Student: How does a binder grip a patch of loops where acidic side chains sit beside greasy ones? The target is an EfeO-type cupredoxin-like domain-containing protein from Mycobacterium avium complex, and the binder is a nanobody.

Target: MAAAGVLLLAGCSQSRPVATTAAPSTGTSITAPAAPVRGDQVTIDGFAFAPVTLTVPAGTTVTWTNRDEEPHTVAASDGSFHSPGMGTGATFTHTFPTAGTFDYVCSIHPMMRGTVVVTG

Starting design: EVQLVESGGGLVQAGGSLRLSCAASGFTVSDYHMGWYRQAPGKQRVVVASIFPSGGTFYPDSVKGRFTISRDNAKNTVYLQMNSLKPEDTAVYYCAKISPSGRLVEKHWGQGTQVTVSS

Structure prediction before any mutation:
Amino acid sequence: MAAAGVLLLAGCSQSRPVATTAAPSTGTSITAPAAPVRGDQVTIDGFAFAPVTLTVPAGTTVTWTNRDEEPHTVAASDGSFHSPGMGTGATFTHTFPTAGTFDYVCSIHPMMRGTVVVTG
Amino acid sequence: EVQLVESGGGLVQAGGSLRLSCAASGFTVSDYHMGWYRQAPGKQRVVVASIFPSGGTFYPDSVKGRFTISRDNAKNTVYLQMNSLKPEDTAVYYCAKISPSGRLVEKHWGQGTQVTVSS
Repeated sequence: MAAAGVLLLAGCSQSRPVATTAAPSTGTSITAPAAPVRGDQVTIDGFAFAPVTLTVPAGTTVTWTNRDEEPHTVAASDGSFHSPGMGTGATFTHTFPTAGTFDYVCSIHPMMRGTVVVTG
Repeated sequence: EVQLVESGGGLVQAGGSLRLSCAASGFTVSDYHMGWYRQAPGKQRVVVASIFPSGGTFYPDSVKGRFTISRDNAKNTVYLQMNSLKPEDTAVYYCAKISPSGRLVEKHWGQGTQVTVSS
């Protein structure tokens, strides 16, 4: 269960939460099931990649778009791709020519994880 | 207890410079994504500079080349040097500690410091 980011601490509604949740809740935890094969887009929103697992055929160019106020990156765990810092609205693309499973993270916020599954 | 105290704001003429400071306590600034944000009247709060644990930085195009974020880890303080200021830079400037936790992001804010750029 996600703890609601119970930001009851201050009694002040100004600091919404995101801030002082002393380990709040999980909402639905991972909310992005594997995307349909036709999807080639990943959004970055709320410090999360959506969908968390994207499945595409080999040869697909995948596009990431950052919708957060904060900058993020897309960095493959095997080192095969790394975006620059992506401000709000920025996009990054990478073409996946060969089947495989490609895990990646935001290098700024390493708990933000995603996977591209490339089918042959 | 996390605290962030901004200082250094004030009134300055266009073309001038200011240096903002953010004294942090309750955590080590070099361990976290720290940012400067600003909020102009009637607008949403937006990021103007970020510094990451690695020492890397980010600036949106609107301030790139004019603003520089830095930190002094011995003083546990983050700075924003603002040069070539424009009236459009008028806003309350906030320092923030950015702490993602699972599906939530926690941001701790200071009280803000007013920057007013007169034409």

Tutor: It has to cover the greasy surface while compensating any charges it cuts off from water. All structures and outcomes here are computed rather than measured. Numbering runs sequentially along each chain, with no antibody scheme.

Student: The start is our working design. Is Ile98Leu, in CDR3, expected to enhance or reduce affinity?

Tutor: It is expected to reduce it. Ile98 rests against target Phe47, and with leucine no reliable binding arrangement emerges. The two are equally large but branch at different carbons, so shape probably matters here.

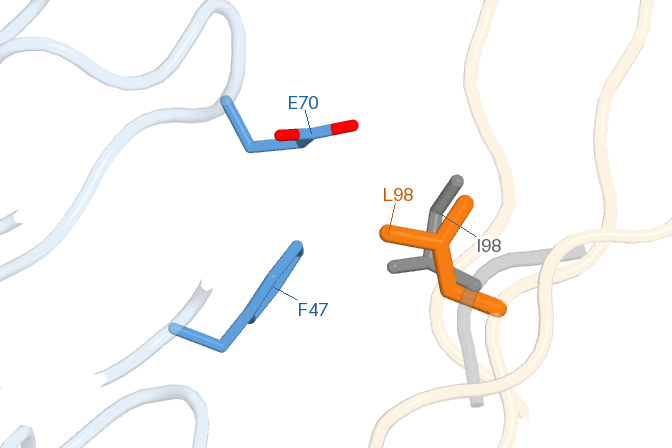
Ile98Leu beside target Phe47 and Glu70, with the old side chain gray, the new one orange and target residues blue. Only one of the repeated predictions is pictured each time, with dashes for its possible hydrogen bonds; the text counts only contacts that most of the models share.

Student: Would the Lys107His variant, also in CDR3, bind less well than the working design?

Tutor: Yes, far less well, by prediction. Lys107 forms salt bridges with target Glu69 and Glu70, whereas the variant cannot be placed confidently. Histidine, shorter and mostly neutral, is probably a poor partner for those acids.

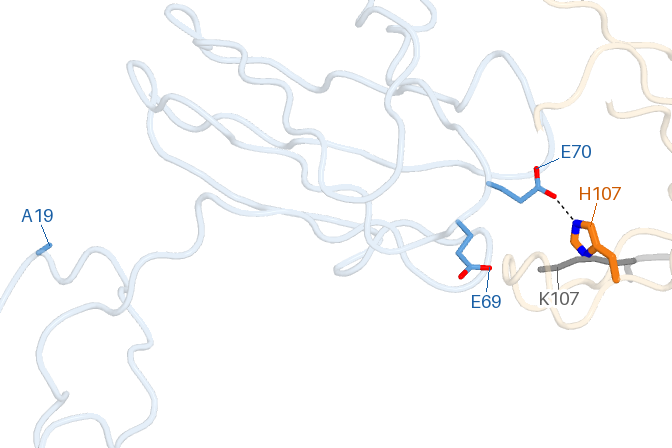
Lys107His with target Ala19, Glu69 and Glu70.

Student: Does Phe58Ile with Arg103Gln undermine what the working design does well?

Tutor: Yes, it badly undermines predicted binding. Phe58 in CDR2 lies against target Pro71 and Gly87, while Arg103 in CDR3 only grazes target Gly46. The variant has no dependable pose. Losing the ring is a plausible cause, but this round cannot separate the edits.

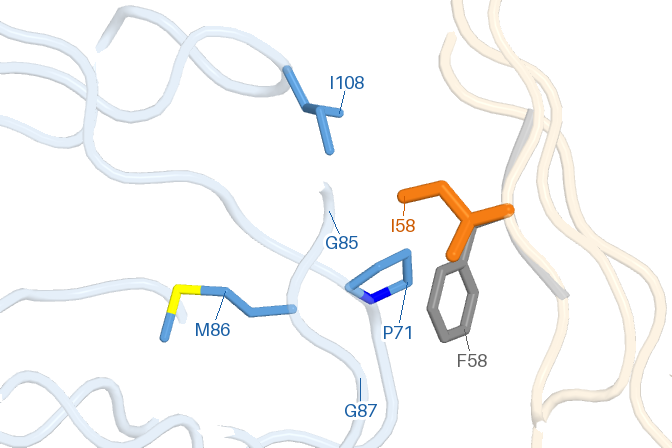
Phe58Ile laid onto the earlier pose, with target Pro71, Gly85, Met86, Gly87 and Ile108.

Student: Will the target be bound less tightly after Ile98Glu?

Tutor: Yes, much less tightly in the prediction, with no convincing placement. A carboxylate is likely a poor replacement for hydrocarbon against target Phe47, and nearby target Glu70 may repel it.

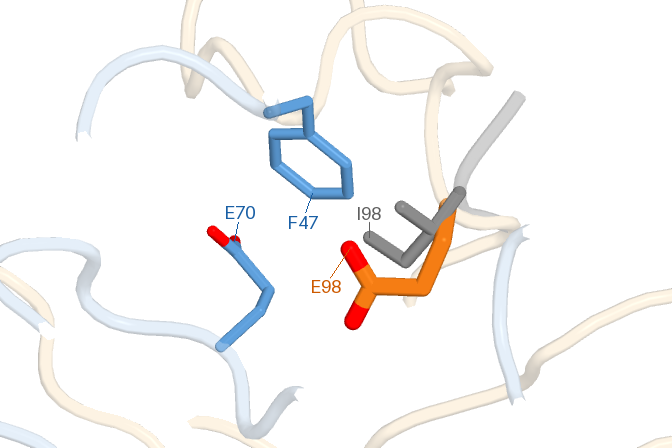
Ile98Glu laid onto the earlier pose, with target Phe47 and Glu70.

Student: What's the binding verdict on His33Asn in CDR1 with Pro100Phe in CDR3?

Tutor: Indifferent: no real change is predicted, so the working design stays. His33 touches target Glu70 and hydrogen-bonds to target His109, while asparagine only brushes target Ile108 and His109. Phe100 keeps proline's contacts with target Phe47 and Met111 and adds His109. The binder shifts, gaining framework contacts but losing others, including its Tyr37 hydrogen bond to target Glu70. Gains and losses may cancel.

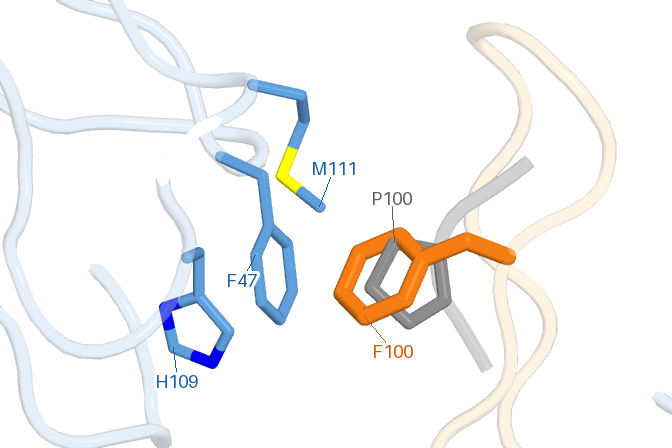
Pro100Phe with target Phe47, His109 and Met111, the old binder laid onto the new pose.

Student: Will Pro100Phe with Glu106Lys let the binder engage more strongly?

Tutor: Yes, more strongly as modelled, and this becomes the working design. Phe100 again spans target Phe47, His109 and Met111. The pose moves, bringing binder Arg45 and Val47 against target Glu69, and binder Val46 against target Thr88, while binder His33 and Tyr37 lose their hydrogen bonds. Position 106 in CDR3 has no lasting contact either way, though a positive charge may suit an acidic site. Neither edit earns the credit alone.

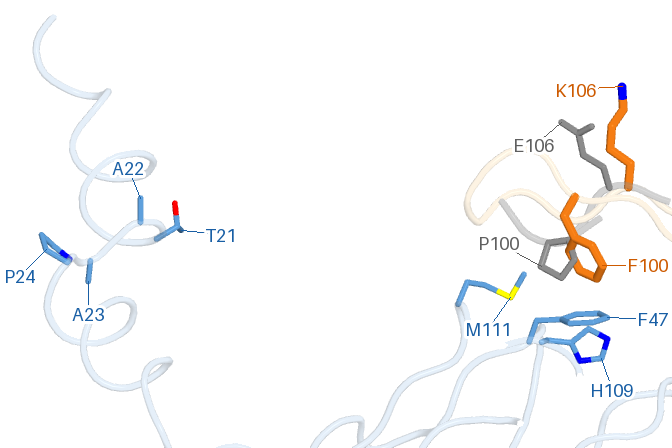
Pro100Phe and Glu106Lys, with target residues including Phe47, His109 and Met111.

Student: On this new background, should we expect Lys107His to raise or lower affinity?

Tutor: Expect it to lower affinity sharply. Lysine still pairs with target Glu69 and Glu70, and histidine again leaves the pose uncertain. The recent edits apparently cannot cover for those salt bridges.

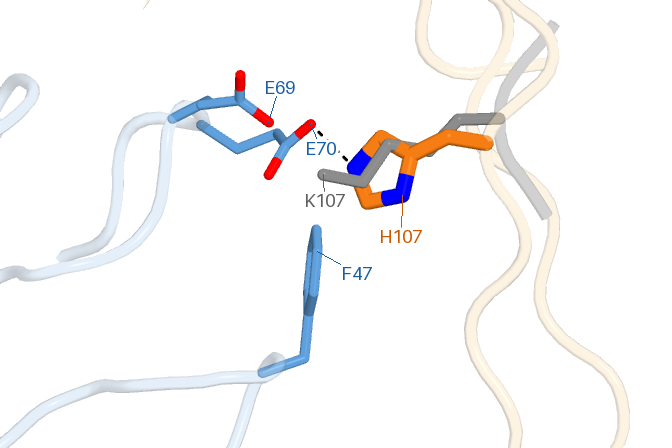
Lys107His with target Phe47, Glu69 and Glu70.

Student: Would the Phe100Tyr variant bind less well?

Tutor: Yes, it is predicted to. Tyrosine keeps the contacts with target Phe47, His109 and Met111, and even adds a hydrogen bond to that histidine. The contacts don't explain the loss, though stripping water from the hydroxyl may cost more than the bond repays.

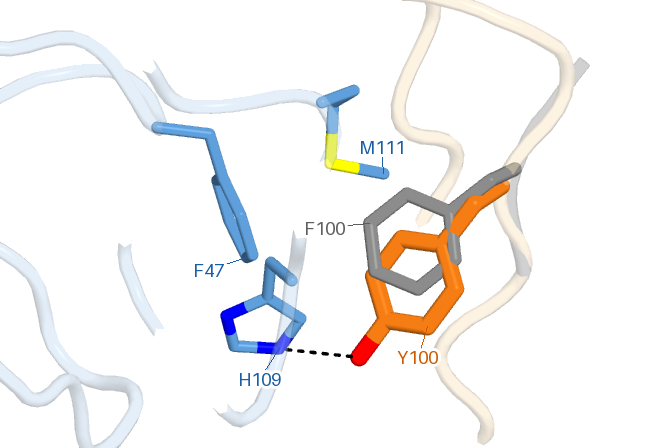
Phe100Tyr with target Phe47, His109 and Met111.

Student: Does Phe58Ser undermine the working design?

Tutor: Yes, modelled binding suffers greatly. Phe58 now covers target Pro71, Gly85, Met86 and Gly87, and serine yields no trustworthy pose. Proline and glycine-rich backbone offer a good surface for a flat ring, which a small polar side chain probably cannot cover.

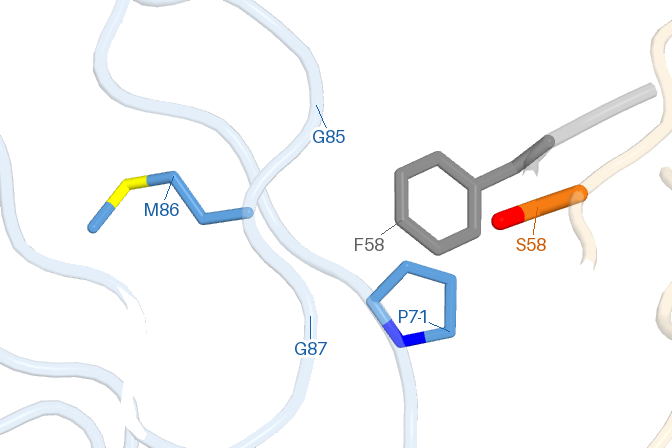
Phe58Ser with target Pro71, Gly85, Met86 and Gly87.

Student: Will the target be held less tightly after Lys107Tyr?

Tutor: Yes, far less tightly, by prediction, and no clear pose remains. Tyrosine is long but offers target Glu69 and Glu70 no positive charge. Together with histidine, it suggests that lysine's charge matters, and perhaps its flexibility too.

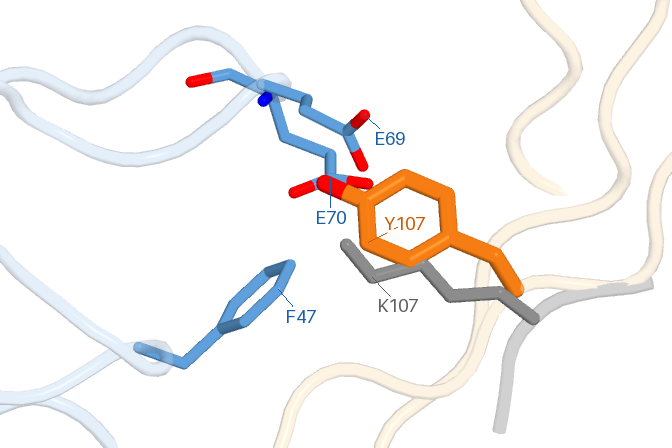
Lys107Tyr laid onto the earlier pose, with target Phe47, Glu69 and Glu70.

Student: What's the verdict on His33Pro?

Tutor: Unfavorable: weaker predicted binding. His33 leans on target Glu70, whereas proline makes no stable contact and the binder shifts. Proline also restricts the backbone, which may disturb CDR1.

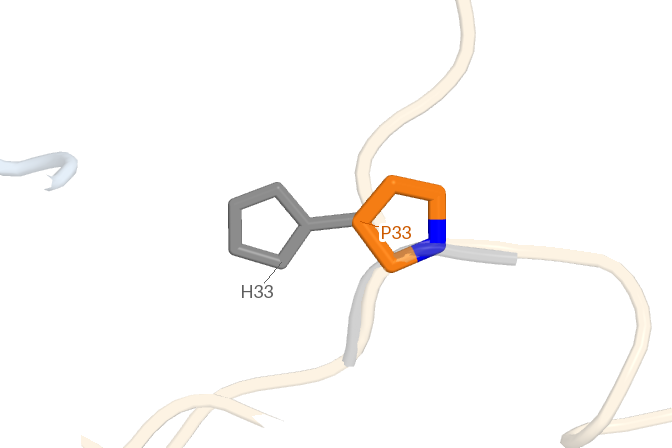
His33Pro, the old binder laid onto the new pose, with no target residue close enough to draw.

Student: Will Ser50Gly, in CDR2, let the binder engage more strongly?

Tutor: Yes, stronger binding is predicted, and the edit is carried forward. Serine only skims target Pro71, and glycine has no steady contact. But the binder resettles: its His33 regains the hydrogen bond to target His109 and its Ile98 meets target Phe47, while its Val47 leaves target Glu69. Removing a side chain may give the neighbors room to fit.

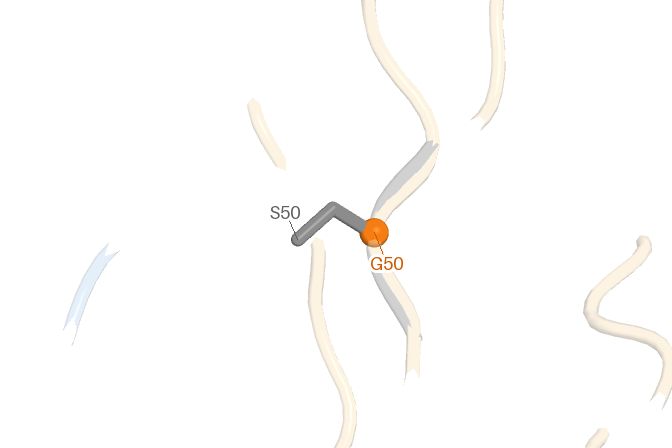
Ser50Gly, the old binder laid onto the new pose, with no target residue close enough to draw.

Student: Is Ile98Leu now expected to enhance or reduce affinity?

Tutor: It is expected to reduce it greatly. Ile98 now fits against both target Phe47 and Glu70, and leucine again gives no reliable pose. That strengthens the inference that this spot needs isoleucine's shape.

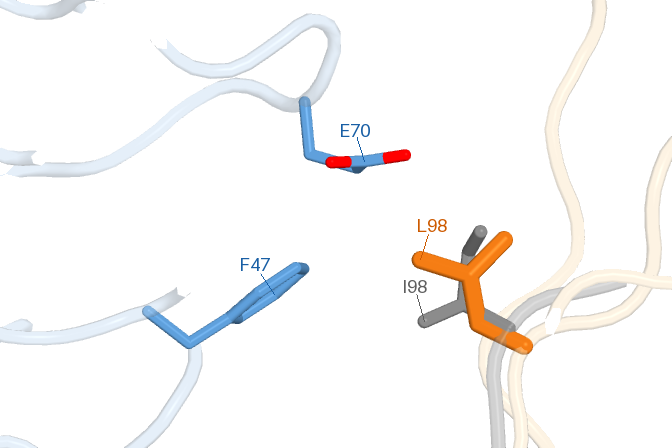
Ile98Leu with target Phe47 and Glu70.

Student: Would the Phe58Trp variant bind less well than the working design?

Tutor: Yes, less well as computed. Tryptophan keeps target Pro71 and Gly87 but loses Gly85 and Met86. In the shifted pose, binder Tyr37 gains a hydrogen bond to target Glu70, but binder Val46 and Val47 lose their packing on target Thr88, Pro71 and Gly87. The larger ring may push the framework out of place.

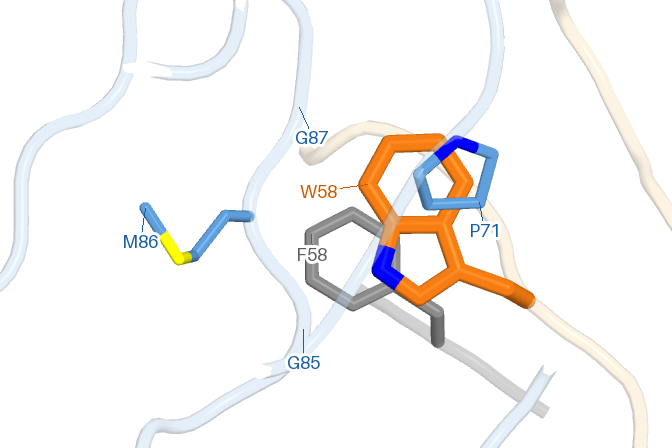
Phe58Trp with target Pro71, Gly85, Met86 and Gly87.

Student: Does Phe52Leu with Val105Thr undermine the working design?

Tutor: Yes, severely, according to the prediction. Phe52 in CDR2 covers target Pro71 and Ile108, and Val105 in CDR3 touches target Phe47. The variant has no settled placement. One edit removes a ring and the other puts a hydroxyl in a greasy contact, so either or both could be responsible.

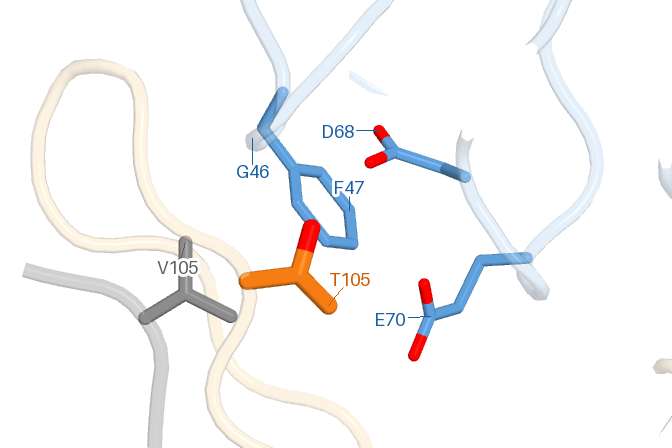
Val105Thr laid onto the earlier pose, with target Gly46, Phe47, Asp68 and Glu70.

Student: Will the target be bound less tightly after Phe100Pro with Lys106Glu, which restores both starting residues?

Tutor: Yes, the modelled grip loosens. Proline still reaches target Phe47, His109 and Met111, and position 106 still lacks a steady partner. The pose changes, though: binder Tyr37 gains a hydrogen bond to target Glu70, while framework packing on target Glu69, Thr88 and Pro71 is reduced. The Phe100 and Lys106 pair may help by orienting the whole binder.

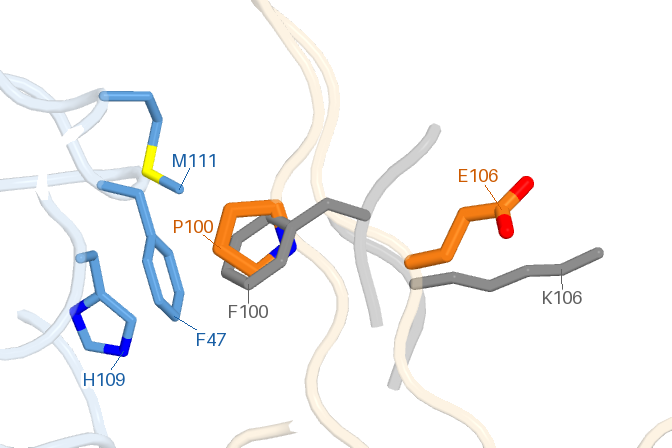
Phe100Pro and Lys106Glu with target Phe47, His109 and Met111.

Student: What's the binding verdict on Arg103Ile?

Tutor: Unfavorable: much weaker predicted binding. Neither side chain touches the target consistently, so direct contacts don't explain it. The binder moves, its Tyr37 trading packing on target Glu69 and Glu70 for a hydrogen bond to the latter, and its Val46 leaving target Thr88. Arginine may support the loop's shape or attract the acidic site from a distance.

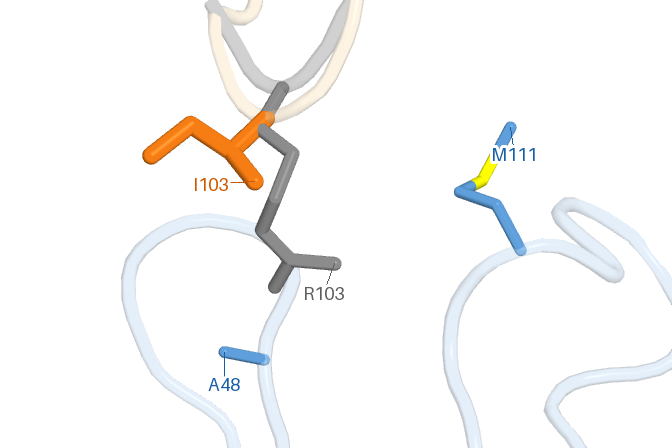
Arg103Ile with target Ala48 and Met111.

Student: Will His33Glu let the binder engage more strongly?

Tutor: Yes, more strongly by prediction, and it joins the working design. Glutamate gives up histidine's packing on target Glu70 and Pro71 but keeps a hydrogen bond to target His109. A carboxylate may be the better acceptor for that bond, even with target acids nearby.

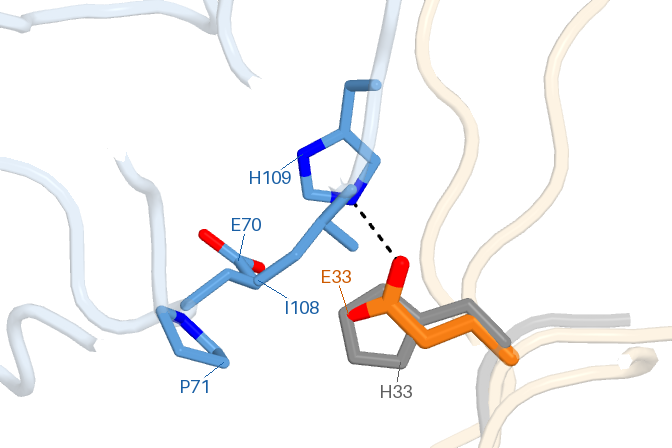
His33Glu with target Glu70, Pro71, Ile108 and His109.

Student: Is Ile98Leu with Phe100Asn expected to enhance or reduce affinity?

Tutor: A large reduction is expected. Ile98 contacts target Phe47 and Glu70, Phe100 covers target Phe47, His109 and Met111, and the variant has no credible pose. Asparagine probably suits that surface poorly, but leucine alone does harm in earlier rounds, so asparagine's share is unknown.

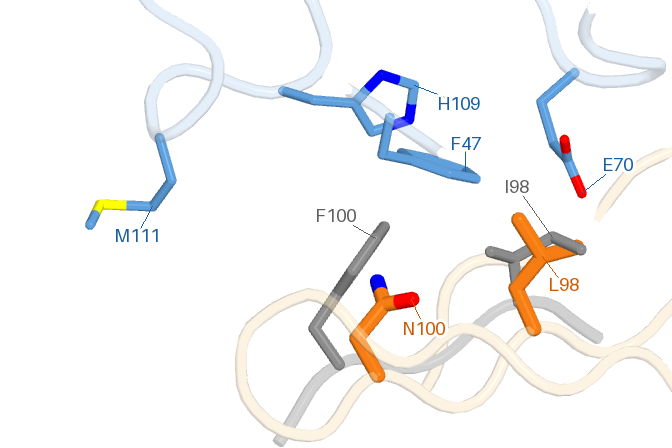
Phe100Asn and Ile98Leu with target Phe47, Glu70, His109 and Met111.

Student: Which design comes out best overall?

Tutor: The one carrying His33Glu, Ser50Gly, Pro100Phe and Glu106Lys. It is predicted to bind far better than the start, with a confidently modelled interface.

Final design: EVQLVESGGGLVQAGGSLRLSCAASGFTVSDYEMGWYRQAPGKQRVVVAGIFPSGGTFYPDSVKGRFTISRDNAKNTVYLQMNSLKPEDTAVYYCAKISFSGRLVKKHWGQGTQVTVSS

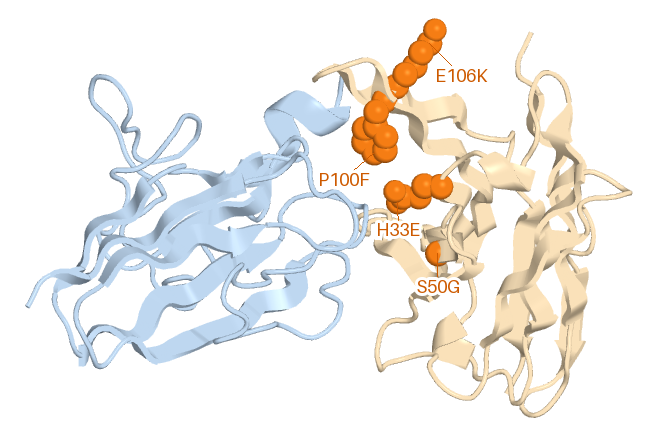
The final complex, with the target pale blue, the binder pale orange and side chains that differ from the start as orange spheres.

Student: So what does this target want from a binder?

Tutor: The predictions favor closely fitted nonpolar side chains: binder Ile98, Phe100 and Val105 around target Phe47, and binder Phe52 and Phe58 around target Pro71, although positions 52 and 105 are only tested together. They favor binder Lys107 facing the target's acids and binder Glu33 bonding to target His109. The binder's framework adds support, with Tyr37, Arg45 and Trp109 at target Glu69, and Gln44, Val46 and Val47 at target Thr88. Away from steady contact, they prefer binder Gly50, Arg103 and, in company with Phe100, Lys106.

They argue against removing the charge at binder position 107, putting leucine or glutamate at 98, shrinking or enlarging the ring at 58, adding a hydroxyl to the ring at 100, or placing proline at 33. On this site, predicted binding seems to depend on exact shape and well-placed charge, and an extra hydrogen bond is no guarantee of improvement.